Q: The target is a HEPN domain-containing protein from Alphaproteobacteria: MAFEREIHAVGHHLQTQVHGLAEGQKDAYARSAFNRYYYSVFLKSRELFRALNPSWSKTPHADYPLILRGDVRKQLKKGWTRARKGGDGQLMRDAEAALRAVEALSGLLEKAYAIRVVADYEPEEVVDFSGGDRFSLKEVEITSAHAWRSQCDTFCSEIHSVWIQVNV

The starting binder is a nanobody: QVQLQESGGGLVQAGGSLRLSCVASGRSISGDLMVWFRQAPGKERKFVAAIIATLTIYAESVKGRFTISRDNAKNTVHLQMNSLKPEDTAVYYCHSEDWDTYEHYWGKGTQVTVSS

In silico complex, binder last:
């Protein structure tokens, strides 16, 4: 189901409303948009983990980078080695891309969680509205956060497609 | 359904150190976002530090002086406070956010007083 896409859409709605609001409302909406963008990518990542190993979907969200850099990376490396030995150049290239996606997704999830914590818990860290219609929190642009879902979707697809080939 | 109990507060001279502990009971907090807040008299409650897995975040006013850590085996979060200043005087509260339900839990707080 597309619940993570609905959460992303809520984040985008909040983002687009910020410009026309009073100062106190601007801050609340901006922070909430970051929060919703964070939540959408963790929901997408949970779907990946369920597909890779159902027991991983029970894992706390903050442990996802550890699983990616640990067990997921190890299995993809085994798949790369098997593809190399078997002369399967396409699977080799796909496994290399998937390994890069593991690192990129891990970093994305860490950044998304860090910004969510600041947005939800640290009001003293002010949102910077000086960029016209755009805004940033802790130097993370809202447009970068808006892009997280699409990036996450790409990384998840790259990882999953190789995973199902190498764990046959 | 989780109870949080802070300890380790007290009176200390400026420049000194204290180590706060927050012990949780009722369920494991190993996956939770754990946060320390503080509230000075007549002021609003303010963020101090947070930890989730290995990720730590600090308020600018305490960065480099305070260290948050967790001991999952003891279901405990710590706040090591070094180079204490009178401005750090406050009641310090432990807070947890359940990783699964997003419910919020608070401890009762522990007083930290830093004398000149």
């Amino acid at each position: 189901m597309a619940f993570e896409r609905e959460i992303h859409a809520v984040g985008h709605h909040l983002q687009t409303q910020v410009h026309g609001l009073a100062e106190g409302q601007k801050d609340a909406y901006a922070r909430s948009a970051f929060n919703r963008y964070y939540y959408s990518v963790f929901l997408k990542s949970r779907e990946l983990f369920r597909a890779l190993n159902p027991s991983w979907s029970k894992t706390p969200h903050a442990d996802y980078p550890l699983i990616l850099r640990g067990d997921v990376r190890k299995q993809l490396k085994k798949g790369w080695t098997r593809a190399r030995k078997g002369g399967d150049g396409q699977l080799m290239r796909d496994a290399e891309a998937a390994l890069r996606a593991v690192e990129a997704l891990s970093g994305l999830l860490e950044k998304a969680y860090a910004i969510r914590v600041v947005a939800d818990y640290e009001p003293e860290e002010v949102v910077d509205f000086s960029g016209g219609d755009r805004f940033s929190l802790k130097e993370v642009e809202i447009t970068s956060a808006h892009a997280w879902r699409s990036q996450c979707d790409t990384f998840c697809s790259e990882i999953h497609s190789v995973w199902i080939q190498v764990n046959v | 359904q989780v109870q949080l109990q802070e300890s380790g507060g007290g009176l200390v001279q400026a420049g000194g150190s204290l180590r706060l502990s927050c012990v949780a009971s009722g369920r494991s907090i190993s996956g939770d976002l754990m946060v320390w807040f503080r509230q000075a008299p007549g002021k609003e409650r303010k963020f101090v530090a947070a930890i989730i897995a290995t990720l730590t975040i600090y308020a600018e006013s305490v960065k480099g002086r305070f260290t948050i850590s967790r001991d999952n085996a003891k279901n405990t979060v710590h706040l090591q406070m070094n180079s204490l200043k009178p401005e750090d005087t406050a009641v310090y509260y432990c807070h947890s956010e359940d990783w699964d339900t997003y419910e919020h839990y608070w401890g009762k707080g522990t007083q930290v007083t830093v004398s000149s």

How does it sit?

A: These structures are models, so read every effect on binding as a prediction. Numbering runs sequentially along each chain, without an antibody scheme.

The binder's Leu33 in CDR1, framework Phe37 and Phe47, and His95 in CDR3 gather around target Tyr121. In CDR2, Ile52, Ala53, Leu55 and Ile57 cover target Ala62, Tyr113, Ala114 and Val117. The binder's Glu97, Trp99 and Tyr102 extend the interface along CDR3, while its Lys46 forms a salt bridge with target Glu124. Every swap is in the binder, and is compared with the incumbent, the best design so far.

Q: What happens with Leu33 to Phe plus Tyr102 to Arg?

A: The variant scores far below the incumbent. Leu33 rests on target Val117 and Tyr121, and Tyr102 hydrogen-bonds to target His61, but the variant has no reliable pose. A bulkier ring or a new positive charge could be responsible.

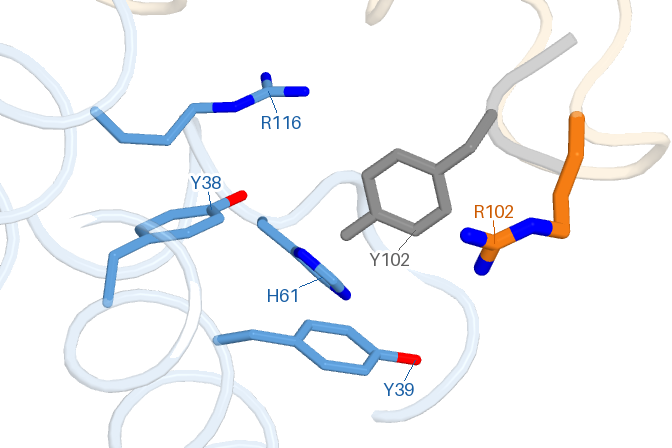
Tyr102 to Arg, overlaid on the earlier pose near target Tyr39, His61 and Arg116, with the old side chain gray, the new one orange and target residues blue. The close-ups each come from a single predicted structure, whose polar contacts are dashed; the text goes by what most predictions agree on, which may be fewer bonds.

Q: And Ala59 to Ile, in CDR2?

A: It scores below the incumbent. Alanine only grazes target Glu122, whereas isoleucine packs against it. A larger greasy group may be a poor neighbor for that carboxylate.

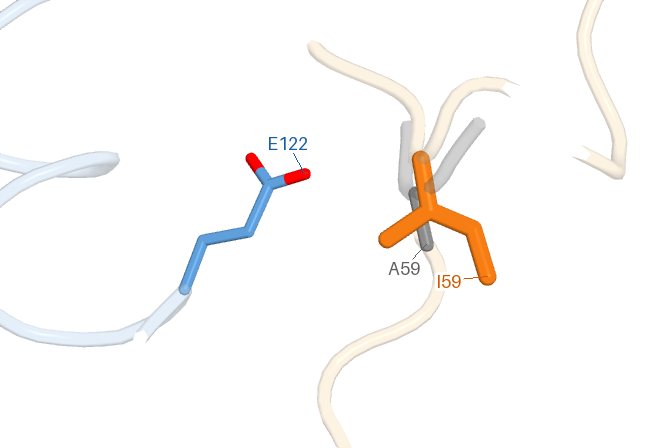
Ala59 to Ile beside target Glu122.

Q: How about Leu33 to Ala with Ala59 to Leu?

A: Together they score far below the incumbent, and the placement becomes uncertain. Alanine shortens the side chain that covers target Val117 and Tyr121, while leucine adds bulk near target Glu122. Their effects cannot be separated.

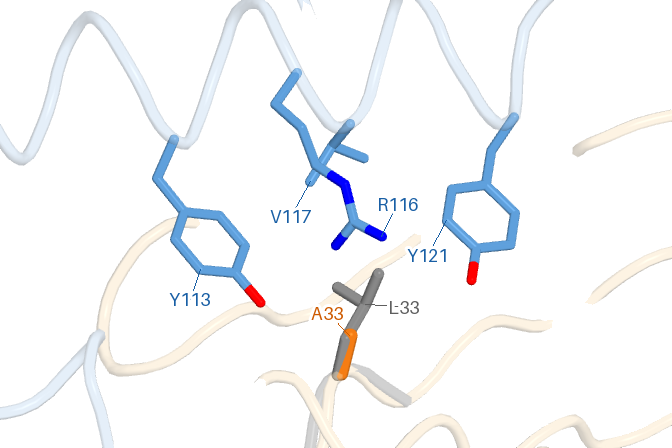
Leu33 to Ala, overlaid on the earlier pose near target Val117 and Tyr121.

Q: What does Glu97 to Tyr do?

A: It scores far below the incumbent. The glutamate forms a salt bridge with target Arg116 and a hydrogen bond with target Tyr121; with tyrosine, no dependable pose emerges. A large neutral ring probably cannot replace that charged anchor.

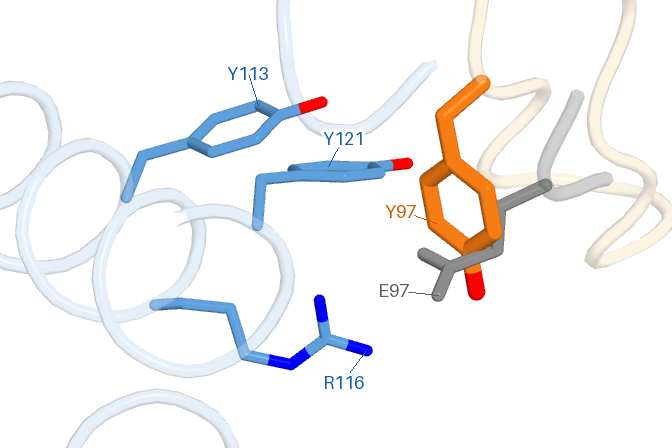
Glu97 to Tyr near target Tyr113, Arg116 and Tyr121.

Q: Leu55 to Met?

A: The two score about level, so leucine stays. Methionine keeps the packing on target Tyr113 and Ala114 and also reaches Glu110. Either hydrophobic side chain seems to suit this helix surface.

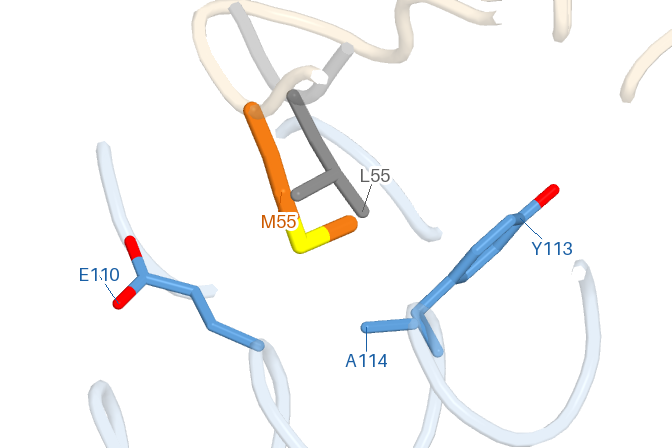
Leu55 to Met beside target Glu110, Tyr113 and Ala114.

Q: How does Tyr102 to Phe fare?

A: This one scores below the incumbent. Without the hydroxyl, the hydrogen bond to target His61 disappears and the ring leans on target Tyr39. If a ring occupies this spot, it may need a polar tip.

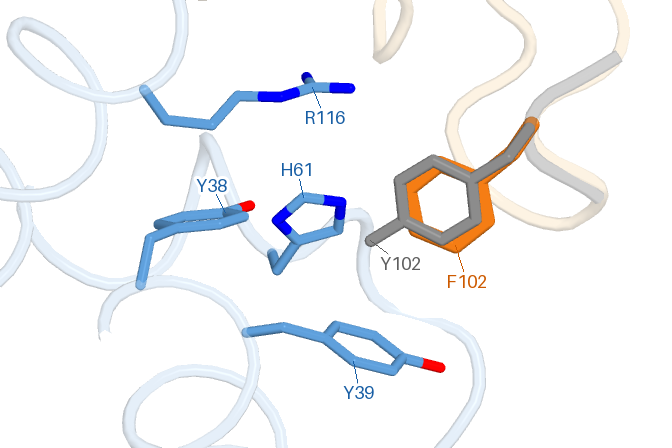
Tyr102 to Phe near target Tyr38, Tyr39 and His61.

Q: And Ala59 to Pro?

A: Proline scores below the incumbent's alanine. Both just brush target Glu122, so the contacts offer no explanation, though proline's rigid backbone could be a cost.

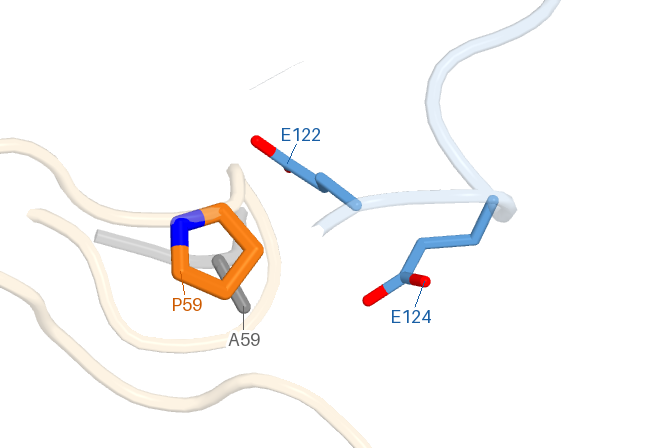
Ala59 to Pro near target Glu122 and Glu124.

Q: What about Tyr58 to Val with His95 to Asn?

A: The pair scores far below the incumbent. The binder's Tyr58 hardly meets target Glu122, while His95 packs on target Tyr121; the variant cannot be placed with confidence. Losing the histidine ring is a plausible cause, but that swap is not isolated.

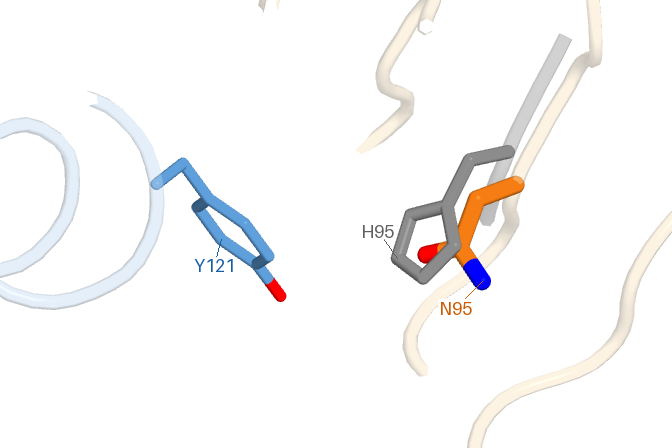
His95 to Asn beside target Tyr121.

Q: Ala59 to Ser?

A: It scores roughly even with the incumbent and is not kept. Serine skims target Glu122 as alanine does, although the binder's Lys46 stops packing on target Glu124. Small side chains appear to be tolerated here.

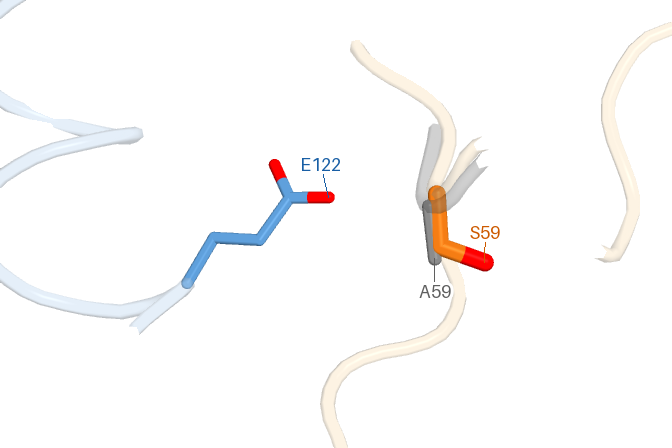
Ala59 to Ser beside target Glu122.

Q: What comes of Ala53 to Gly with Tyr102 to Gly?

A: The variant scores about the same, and the incumbent stands. Packing on target Ala62 dwindles to a light touch at position 53, and Gly102 has no stable contact to replace the bond to target His61. That bond seems dispensable, at least in this combination.

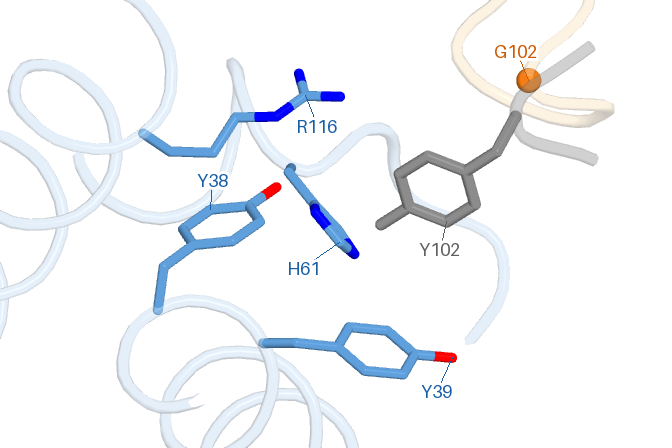
Tyr102 to Gly near target Tyr39 and His61.

Q: And Tyr58 to Ser?

A: Again the scores are about level, so tyrosine remains. Its faint contact with target Glu122 disappears, suggesting the ring contributes little. That points toward His95 in the earlier pair, although valine and serine need not behave alike.

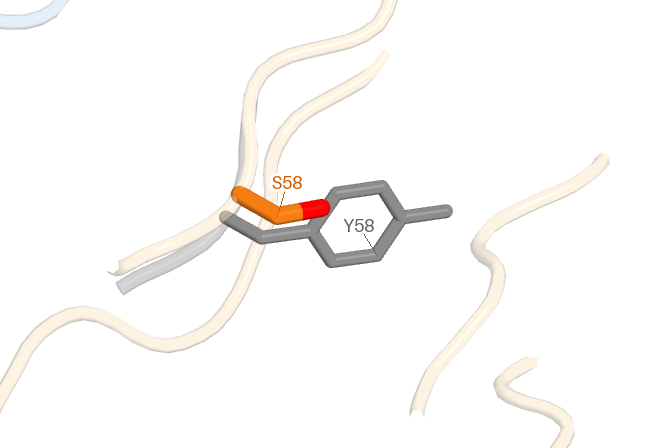
Tyr58 to Ser, with no target residue close enough to draw.

Q: How do Leu33 to Thr and Ile52 to Val fare together?

A: They score above the incumbent, and both are carried forward. Thr33 trades leucine's packing on target Val117 and Tyr121 for a hydrogen bond to target Tyr113. Val52, a carbon smaller than isoleucine, still rests on target Ala62 and Tyr113. This variant cannot show which swap helps.

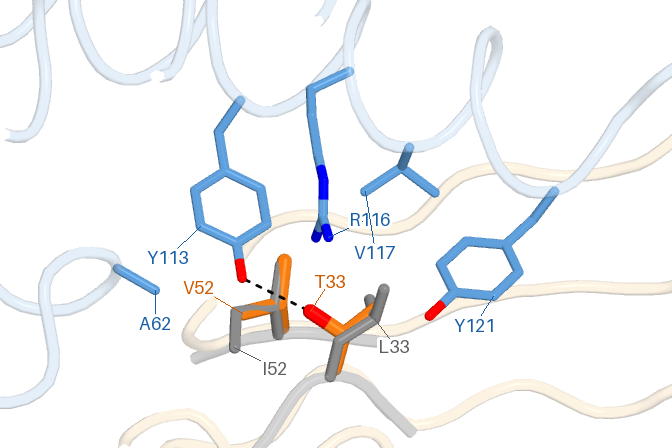
Leu33 to Thr and Ile52 to Val near target Ala62, Tyr113, Val117 and Tyr121.

Q: Ala53 to Leu?

A: It scores far below the new incumbent. Alanine packs only on target Ala62, while leucine also reaches Asp63 and Leu66. Despite the wider contact, it may crowd the helix and shield the aspartate from water.

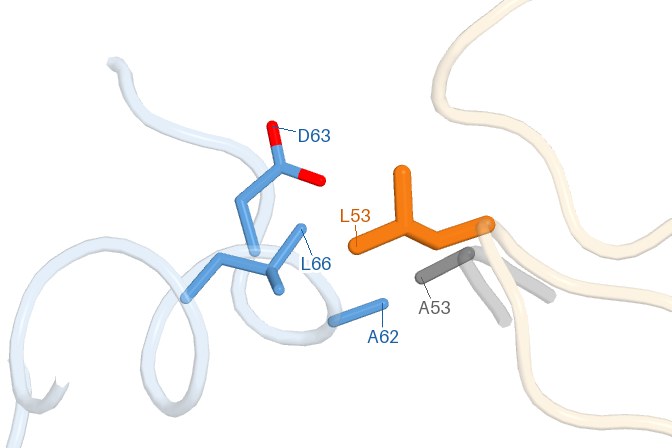
Ala53 to Leu beside target Ala62, Asp63 and Leu66.

Q: What about Trp99 to Phe?

A: Phenylalanine scores far below the incumbent. Tryptophan lies along the target loop of Lys58, Thr59 and Pro60, whereas the variant has no convincing pose. The broad indole ring may be needed to span that loop.

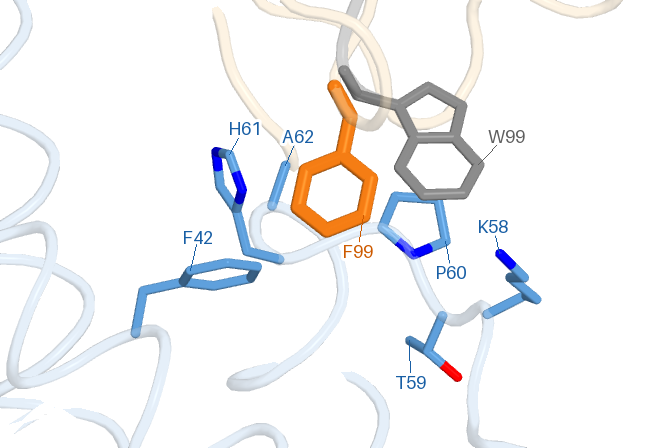
Trp99 to Phe near target Lys58, Thr59 and Pro60.

Q: And Trp99 to Met?

A: That scores below the incumbent too, though less severely. Methionine leaves the loop to pack on target His61, Ala62 and Tyr113, with a backbone hydrogen bond to His61. The binder's Leu55 also gains contact with target Glu110, and its Tyr102 with target Tyr39. Flexibility may permit this alternative fit, which apparently does not make up for the lost loop contact.

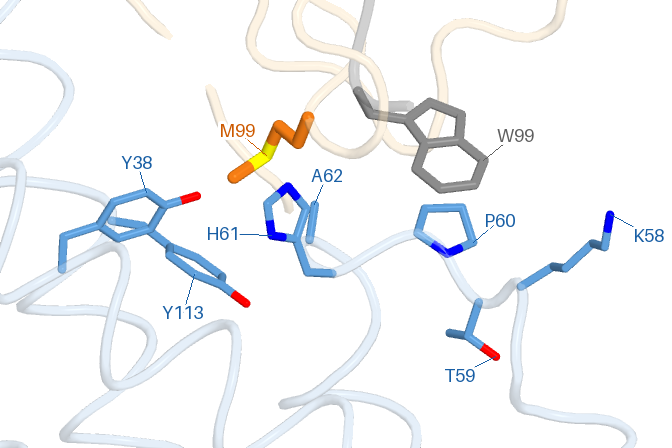
Trp99 to Met near target Pro60, His61, Ala62 and Tyr113.

Q: What does Ala53 to Ser do?

A: The variant scores above the incumbent and replaces it. Serine keeps alanine's packing on target Ala62 and adds hydrogen bonds to that residue's backbone and to target Asp63. A small hydroxyl seems to satisfy these polar groups without leucine's bulk.

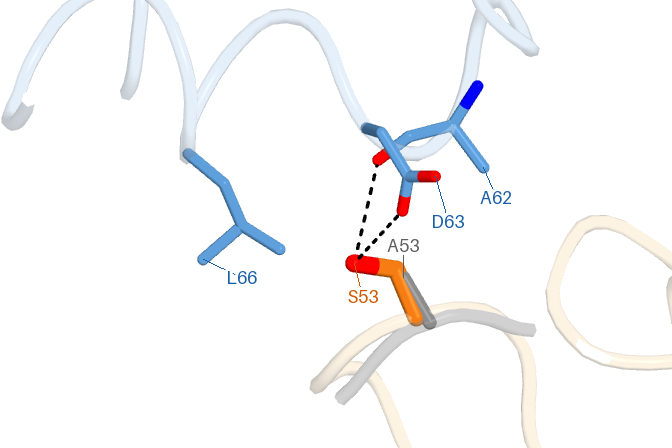
Ala53 to Ser beside target Ala62, Asp63 and Leu66.

Q: And Thr33 to Leu?

A: Restoring leucine scores above the incumbent, so it is kept. The hydrogen bond to target Tyr113 gives way to renewed packing on target Val117 and Tyr121. The binder's Ser53 now also packs on target Asp63, and its Thr54 on target Leu66. Hydrophobic cover seems worth more here than the bond. This hints that Val52 drove the earlier gain, though it is never tested alone.

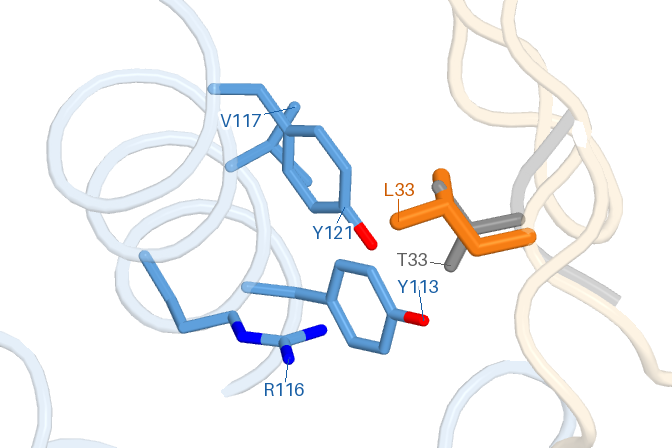
Thr33 to Leu near target Tyr113, Val117 and Tyr121.

Q: Which design is best overall?

A: The one with Ile52 to Val and Ala53 to Ser, and Leu33 back in place. It scores far above the start, with a confidently predicted interface: QVQLQESGGGLVQAGGSLRLSCVASGRSISGDLMVWFRQAPGKERKFVAAIVSTLTIYAESVKGRFTISRDNAKNTVHLQMNSLKPEDTAVYYCHSEDWDTYEHYWGKGTQVTVSS

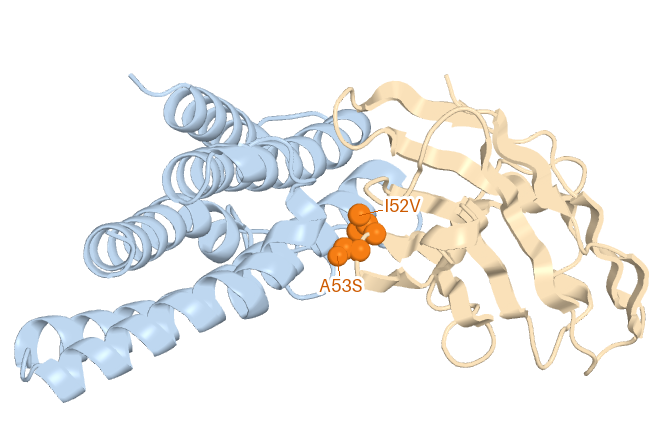
The whole final complex, with the target pale blue, the binder pale orange and side chains that differ from the start as orange spheres.

Q: What does this target want from a binder?

A: The predictions favor enclosing target Tyr121 with hydrophobic and ring side chains, here Leu33, Val35, Phe37, Phe47, His95 and His104, though several of these are never varied. They favor an acidic Glu97 against target Arg116 and a broad Trp99 across the target's Lys58 to Pro60 loop.

In CDR2, they favor modest hydrophobic residues at 52, 55 and 57 over target Ala62, Tyr113, Ala114 and Val117, and a small hydrogen-bonding serine at 53 facing target Ala62 and Asp63. Binder position 58 looks tolerant, and 102 is less clear-cut.

They disfavor bulk at binder positions 53 and 59, proline at 59, phenylalanine at 102, and the tested replacements for Glu97 and Trp99. Like charges remain close, binder Glu60 to target Glu125 and binder Lys63 to target Lys138, but their cost is untested. Throughout, the predictions favor a side chain that matches its neighbors in size and chemistry over one that simply touches more of them.